# Design review: a nanobody against a chagasin-domain protein from Rhodocyclales

The most distinctive residue of this site is a tryptophan on a target loop, directly after a proline, and two binder tyrosines lean on it. The target is a proteinase inhibitor I42 chagasin domain-containing protein from Rhodocyclales; chagasin-family proteins are known as inhibitors of cysteine proteases. The binder is a nanobody. All structures and outcomes here were computed, not measured, and whether any of these designs really binds is unknown.

Target sequence: MAMKRWFVVLGLASLLNGCAPSLFPVEMPVTASLSDSGGTASLIPYQPLVVRLPTNPSTGYVWSYTVTGDDVLRLDTVTGEAPAPDGMVGVPGLEVWSFRAQGTGRAVLTYIYARPWEKNTLPAKIFTLTVVVSPAR

Starting nanobody: EVQLVESGGGLVQAGGSLRLSCAASGSITLTGVNRWYRQAPGKQRELVASIGWDDSTIYVDSVKGRFTISRDNAENTLYLQMNSLKPEDTAVYYCWDLSYGYGYGDYWGQGTQVTVSS

Predicted complex (target, then binder):
Amino acid sequence: MAMKRWFVVLGLASLLNGCAPSLFPVEMPVTASLSDSGGTASLIPYQPLVVRLPTNPSTGYVWSYTVTGDDVLRLDTVTGEAPAPDGMVGVPGLEVWSFRAQGTGRAVLTYIYARPWEKNTLPAKIFTLTVVVSPAR
Amino acid sequence: EVQLVESGGGLVQAGGSLRLSCAASGSITLTGVNRWYRQAPGKQRELVASIGWDDSTIYVDSVKGRFTISRDNAENTLYLQMNSLKPEDTAVYYCWDLSYGYGYGDYWGQGTQVTVSS
């Protein structure tokens, strides 16, 4: 799979239009998948965090999430890749959650993969991630 | 027969408001997880807002504070109230439902165009 790292173009000054380059450096995203559950992501302010979770909503399962702790994450986008065409391969699609760090502090991201109507049952999957946002050095 | 039908799109000037509706028919009940997605030309379809089975809500940052997702179970309708619209909100908006009452799966509406002129 090709590495999809977003490099925002370094500051581009437009001499005629007065456009200013970004004042903040763009850091490489921190990426997490199910195998990173229980771990810690260390970010600086404005650094992206990308959480990639397998999903197959045709089975009635969906990810729901909560964030506890400090208000240090902003949700930029959620995009998805559908399962393989016609669904015959049985490979789940991906749900890609892109966050951006804001401020400093510590939060815990918790995702639960479950059918919403099946209350009081164990979730099929759980993903947790501690997120620590520290000042840039 | 199971259908989600969006309405309420249109052309609006920046700073204006629109309310999108998604009427569910057949055996669909809007009591699980519902979402609004949008797709601008040349871009991937992306989440706008989600409402969970406990009525908790999730918004992408670009719409937070301007858009409100809600639903009315008695009317079997999902809503998106869109205030302070910007040209970058221009997209086709899709209603999404995670089915409970007629079989497991997800279902999509046909979409409604929202165009925000500057």

Both chains are numbered sequentially from the first residue shown, so the nanobody numbers follow no antibody scheme.

The tryptophan is target W117. In the starting model, binder Y100 and Y104, both in CDR3, pack against it, and Y104 also reaches target T59 and R115. Binder L98 fills a pocket formed by target P57, G60, V62 and P116. Binder R35, in CDR1, forms a salt bridge with target E95. At the other edge, binder I58 (CDR2) sits against target Y65 and W97, while framework residues L47 and D61 pair backbone to backbone with target V78 and L75. This starting design was the first lead.

## 1. L98P + Y100R

Two CDR3 substitutions were made together. L98 lay against target P57, G60, V62 and P116; Y100 lay against target W117. The variant was a much poorer predicted binder, and the starting design stayed the lead. P98 kept only V62, R100 held no lasting contact, and the modelled binder moved, costing Y104 its contacts with T59, R115 and W117. A likely reason is that proline and arginine could not replace the greasy and aromatic surfaces lost, though the pair cannot be separated.

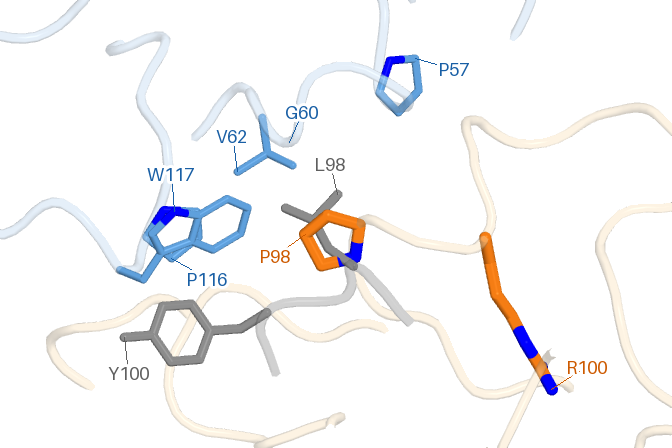
Close-up of L98P + Y100R, with old side chains gray, new ones orange and target residues P57, G60, V62, P116 and W117 blue. Dashes in these pictures mark polar contacts in a single prediction; the text follows the consensus of the predictions, so the two can differ.

## 2. I58W + Y59I

I58, in CDR2, packed against target Y65 and W97. Its neighbor Y59 made only slight contact with target L75. With both replaced, predicted affinity was far lower, and the lead did not change. The model gave no reliable placement for either new side chain. Tryptophan is much larger than isoleucine and may not have fitted here, but Y59I could have contributed.

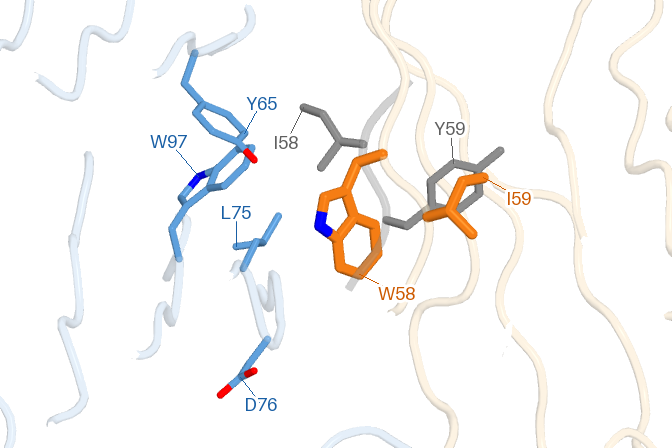
Close-up of I58W + Y59I, with target residues Y65, L75, D76 and W97.

## 3. L98G + Y104P

This variant altered two CDR3 contact residues: L98, in its pocket of P57, G60, V62 and P116, and Y104, against target T59, R115 and W117. The double substitution was predicted to destabilize the complex severely, so the starting design was kept. Neither new residue could be placed with confidence. Glycine has no side chain to fill a pocket and proline has no aromatic ring, so both changes probably removed useful packing.

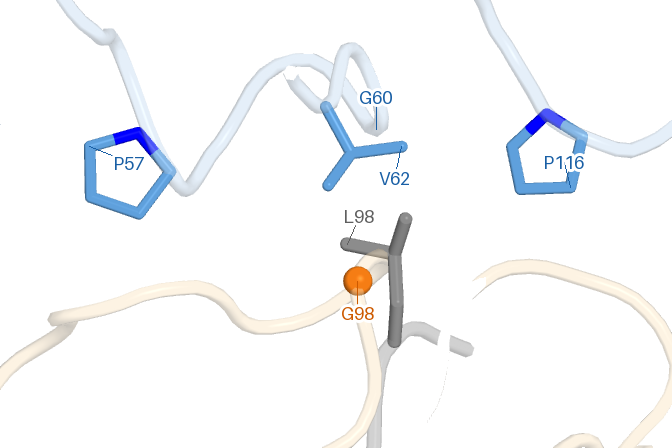
Close-up of L98G, with target residues P57, G60, V62 and P116.

## 4. T31D + L98G

Here L98G was paired with a CDR1 substitution, T31D. T31 had no lasting contact with the target, whereas L98 had its four-residue pocket. Predicted binding was plainly reduced, and the variant was set aside. D31 still touched nothing, and G98 retained only faint contact with G60, V62 and P116. The missing leucine side chain is the likelier cause, although this variant alone could not prove it.

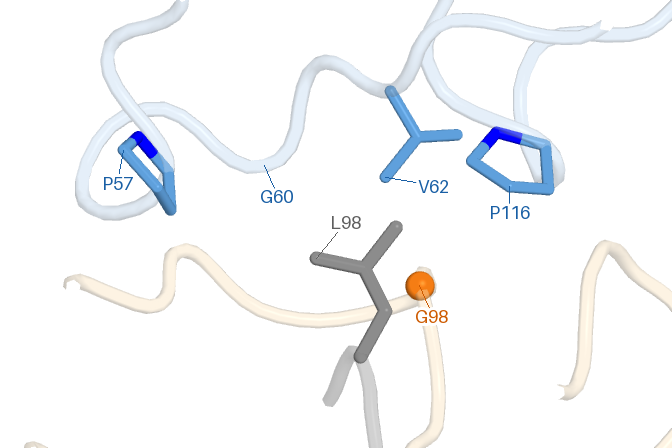
Close-up of L98G from the variant T31D + L98G, with target residues P57, G60, V62 and P116.

## 5. Y100F + Y104F

Both tyrosines beside target W117 became phenylalanine, which removes a hydroxyl from each and keeps the ring. Y100 had touched W117; Y104 had touched T59, R115 and W117. The result was a far poorer predicted binder, leaving the lead as it was. Yet F100 still packed on W117, and F104 still met R115 and W117, losing only T59. The surviving contacts do not explain so large a drop; the lost polarity of the hydroxyls may matter.

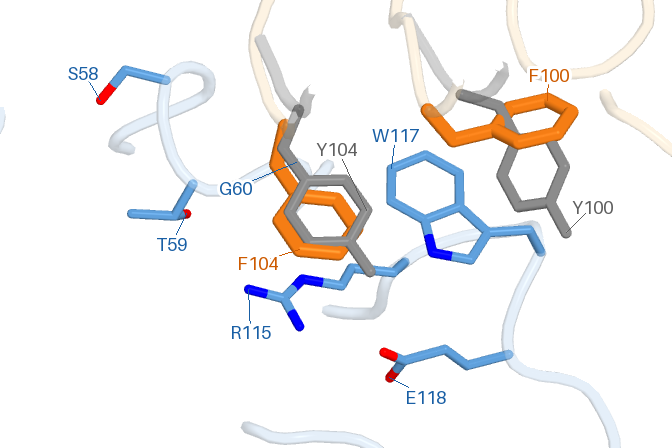
Close-up of Y100F + Y104F, with target residues S58, T59, G60, R115, W117 and E118.

## 6. Y104L

This single substitution tested Y104 alone, again starting from its contacts with target T59, R115 and W117. Predicted affinity fell by a large margin, and the lead held. No dependable position emerged for L104. Because nothing else changed, the loss belongs to this position; leucine is greasy but lacks an aromatic ring to set against W117, which may be the reason.

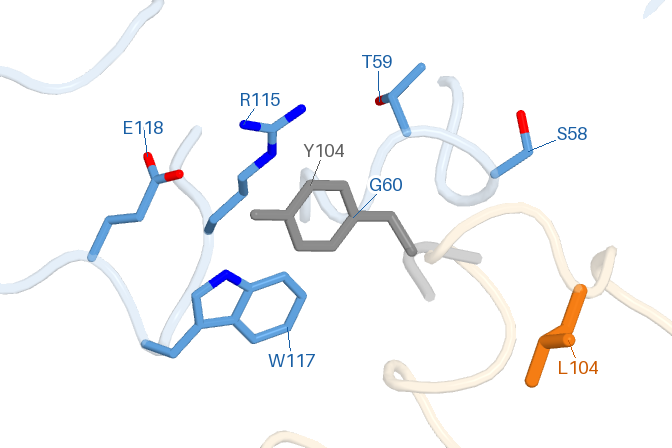
Close-up of Y104L, laid onto the earlier design's pose, with target residues S58, T59, G60, R115, W117 and E118.

## 7. I58K + Y100I

I58 packed on target Y65 and W97, and Y100 on target W117. One substitution brought a positive charge to the first spot; the other removed an aromatic ring from the second. The complex was predicted to be strongly destabilized, and the starting design remained the lead. Neither K58 nor I100 had a trustworthy placement. A charged lysine probably suits the largely nonpolar surroundings of position 58 poorly, but the two effects remain entangled.

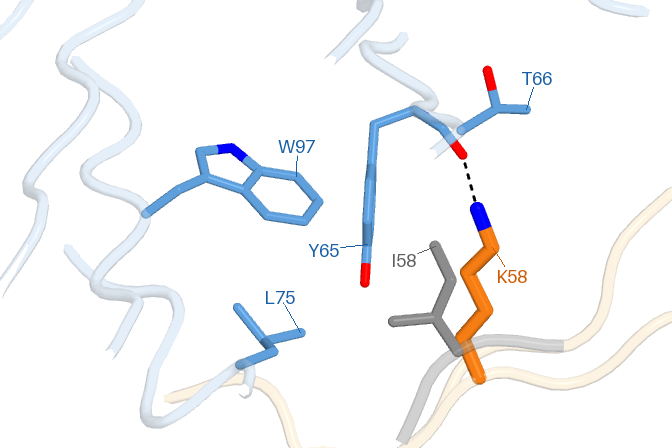
Close-up of I58K, with target residues Y65, T66, L75 and W97.

## 8. D55G + Y104P

D55, in CDR2, made no lasting target contact, while Y104 contacted T59, R115 and W117. Together, D55G and Y104P gave a much poorer predicted binder, which was not carried forward. Neither replacement could be located reliably. Loss of the tyrosine ring is the more natural suspect, since D55 had little to lose at the interface, but D55G was not tested alone.

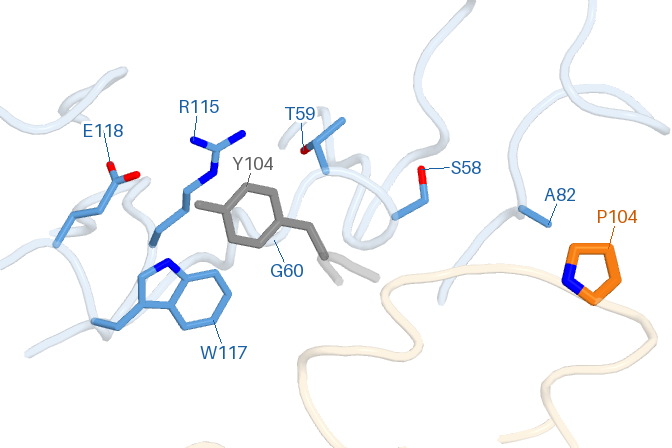
Close-up of Y104P, laid onto the earlier design's pose, with target residues S58, T59, G60, A82, R115, W117 and E118.

## 9. T31D

T31D now appeared by itself, at a CDR1 position without lasting target contact. Predicted binding was improved, and the T31D variant became the current lead. D31 did not touch the target either; the gain in the model was that binder W53 now packed on target W117. How an added negative charge at 31 would cause this is not evident from the contacts. The result does clarify variant 4: with T31D favorable alone, the loss there points to L98G.

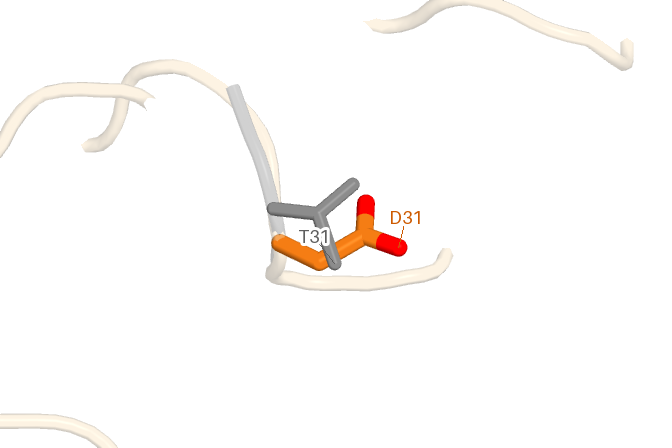
Close-up of T31D, where no target residue is close enough to be drawn.

## 10. R35E + Y104E

Built on T31D, this variant placed glutamate at two contact positions. R35 formed the salt bridge with target E95, and Y104, in this lead, packed on R115 and W117. Predicted affinity was far lower, so T31D stayed the lead. Neither glutamate had a reliable modelled position. R35E would set a negative charge where the target already has one, a likely source of repulsion, though Y104E may also have done harm.

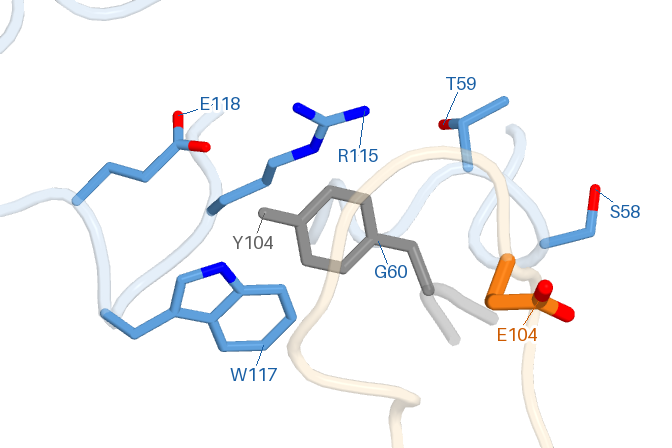
Close-up of Y104E, laid onto the earlier design's pose, with target residues S58, T59, G60, R115, W117 and E118.

## 11. L98F + D106Q

In the current lead, L98 contacted target P57, G60, V62, P116 and W117, and D106, further along CDR3, packed on P57. Replacing them with phenylalanine and glutamine was predicted to weaken binding greatly; the lead was retained. The model could not settle either side chain. Phenylalanine is bulkier than leucine and may overfill the pocket, but D106Q also removed a charge, and the two were not separated.

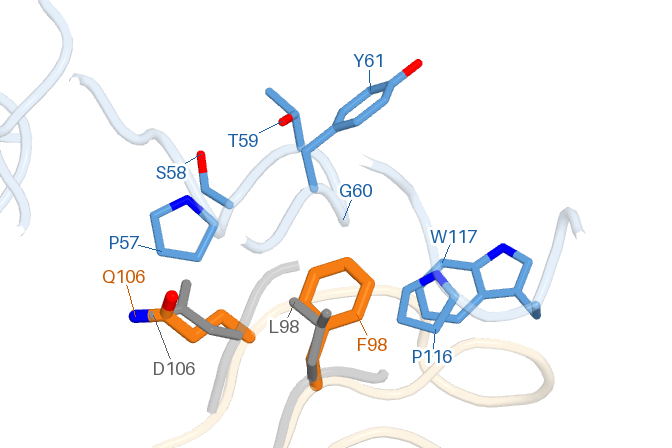
Close-up of L98F + D106Q, laid onto the earlier design's pose, with target residues P57, S58, T59, G60, Y61, P116 and W117.

## 12. S99G

S99 sits between L98 and Y100 in CDR3 and had only marginal contact with target W117. Its substitution by glycine left predicted binding essentially unchanged, and the lead was not replaced. G99 kept the same marginal contact, while binder W96 gained packing on target P57. A small residue exchanged for a smaller one at the fringe had little to lose.

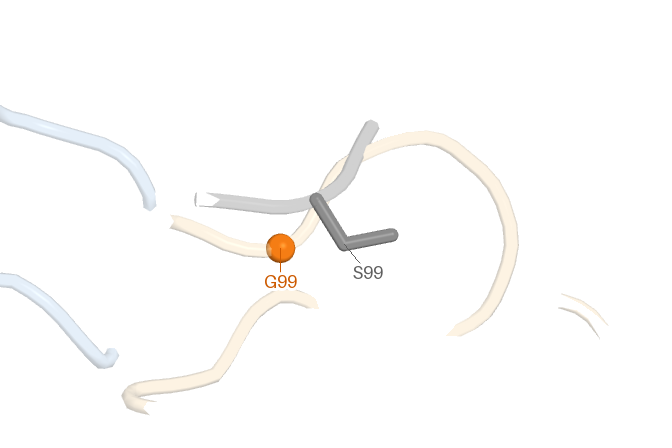
Close-up of S99G, where no target residue is close enough to be drawn.

## 13. V33L

V33, in CDR1, packed on target P116. Leucine is also nonpolar but slightly larger. Even so, this was a far poorer predicted binder, and T31D continued as the lead. L33 had no well-defined placement. As greasy character was preserved, the extra size is the likeliest problem, which would suggest little spare room around this position.

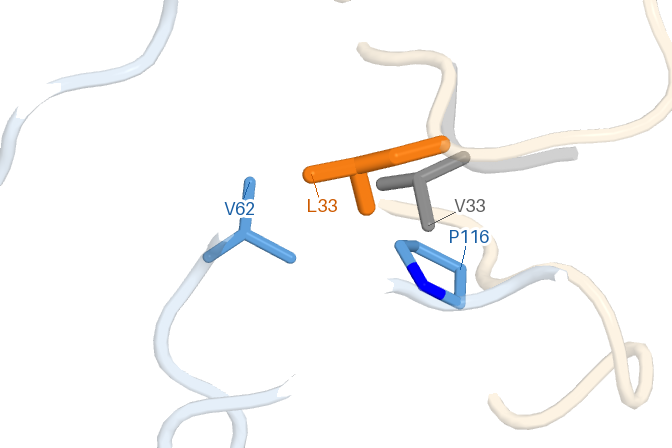
Close-up of V33L, with target residues V62 and P116.

## 14. I58L + Y102D

I58 packed on target Y65 in this lead, and Y102, in CDR3, had no lasting target contact. The double variant was a better predicted binder and became the current lead, carrying T31D, I58L and Y102D. L58 now reached target Y65, L75 and W97, D102 remained free of the target, and W96 packed on P57. Leucine keeps the nonpolar character of isoleucine with a different shape, which may suit this patch; the share owed to Y102D is unknown.

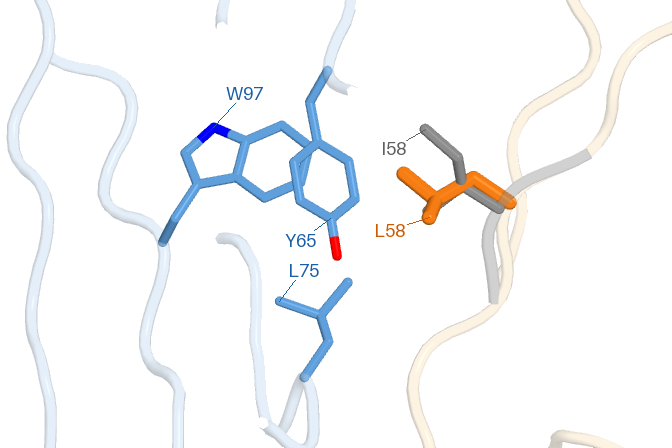
Close-up of I58L, with target residues Y65, L75 and W97.

## 15. I28S + N34Q

Both substitutions lie in CDR1, and neither I28 nor N34 had a lasting target contact. Together they were predicted to stabilize the complex further, and both joined the lead. S28 and Q34 still made no lasting contact. Elsewhere, L98 packed on target P116 again, and the D106 side chain formed a hydrogen bond to the backbone of target S58. Any benefit therefore seems indirect, and the contacts do not show how it arises.

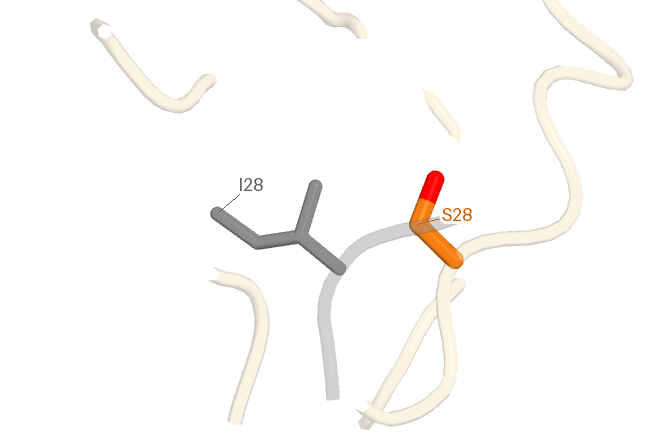
Close-up of I28S, where no target residue is close enough to be drawn.

## 16. R35I

R35 held its salt bridge with target E95 in the current lead. Isoleucine cannot carry a charge. Predicted binding was reduced drastically, and the lead stood. I35 could not be positioned with confidence. The simplest reading is that E95 lost its charged partner, and here no second substitution clouds the result.

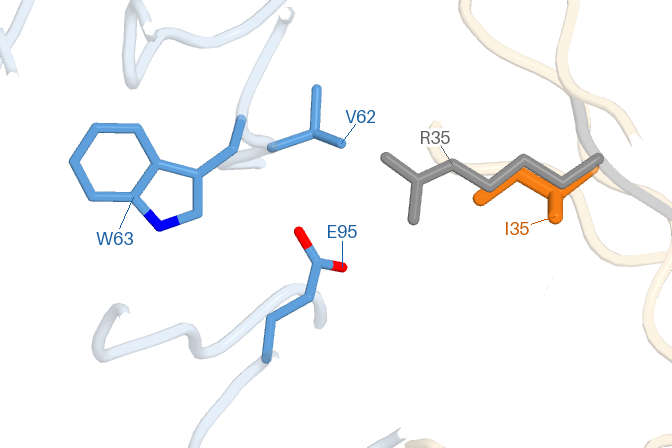
Close-up of R35I, laid onto the earlier design's pose, with target residues V62, W63 and E95.

## 17. R35Y

The same arginine, with the same salt bridge to target E95, was replaced by tyrosine, which is polar and aromatic but uncharged. This too was a far poorer predicted binder, and it was not adopted. Y35 had no reliable modelled position. A hydroxyl and a ring apparently did not make up for the missing positive charge.

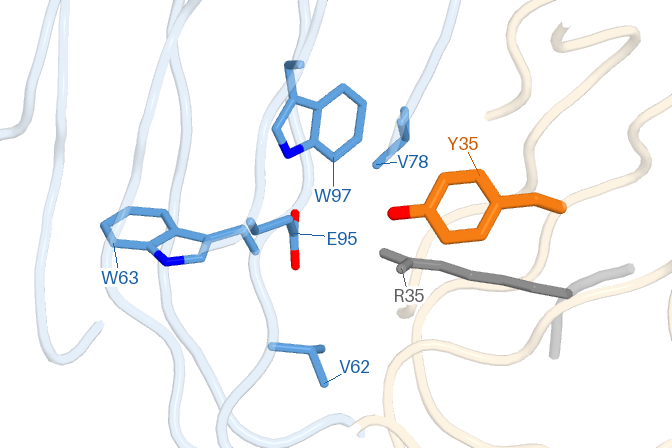
Close-up of R35Y, with target residues V62, W63, V78, E95 and W97.

## The best design

The best design overall was the lead from variant 15, carrying I28S, T31D, N34Q, I58L and Y102D. It was a far better predicted binder than the starting design, with a confidently modelled interface.

Final nanobody: EVQLVESGGGLVQAGGSLRLSCAASGSSTLDGVQRWYRQAPGKQRELVASIGWDDSTLYVDSVKGRFTISRDNAENTLYLQMNSLKPEDTAVYYCWDLSYGDGYGDYWGQGTQVTVSS

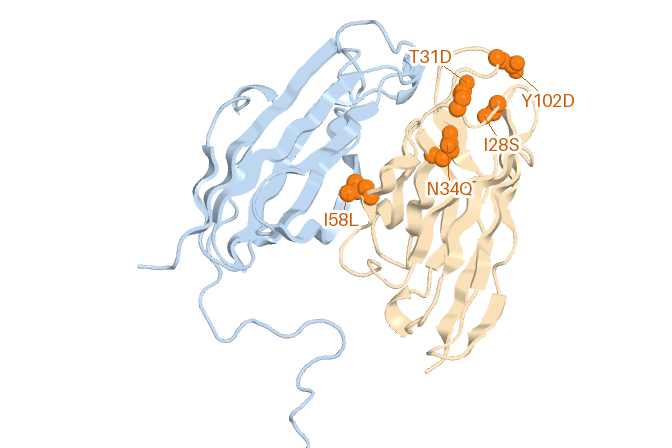
The whole final complex, with the target pale blue, the binder pale orange and the side chains that differ from the start as orange spheres.

## What this target wants from a binder

The predictions favor a positive charge facing target E95. Arginine at binder position 35 supplied it, and isoleucine and tyrosine each failed there alone; glutamate failed alongside another substitution.

Target W117 favors tyrosine at 104. Leucine alone was costly, and phenylalanine, proline and glutamate all appeared in losing pairs. Tyrosine also looks best at 100, but every test there was paired.

The pocket of P57, G60, V62 and P116 favors leucine at 98. Glycine was too little; proline and phenylalanine also lost, with other changes present. Beside it, valine at 33 is preferred over the larger leucine.

Near Y65, L75 and W97, a mid-sized nonpolar residue is favored at 58, with leucine the best seen. Tryptophan and lysine are best avoided, with the caution that all three were tested in pairs.

Aspartate at 106 is worth keeping for its contacts with P57 and S58, though its replacement was never isolated. The backbone pairing of L47 and D61 was never challenged, so its importance is untested.

Finally, positions without direct contact still mattered: T31D helped alone, and I28S with N34Q helped together. S99G changed almost nothing. The predictions favor holding the central contacts fixed and exploring around them.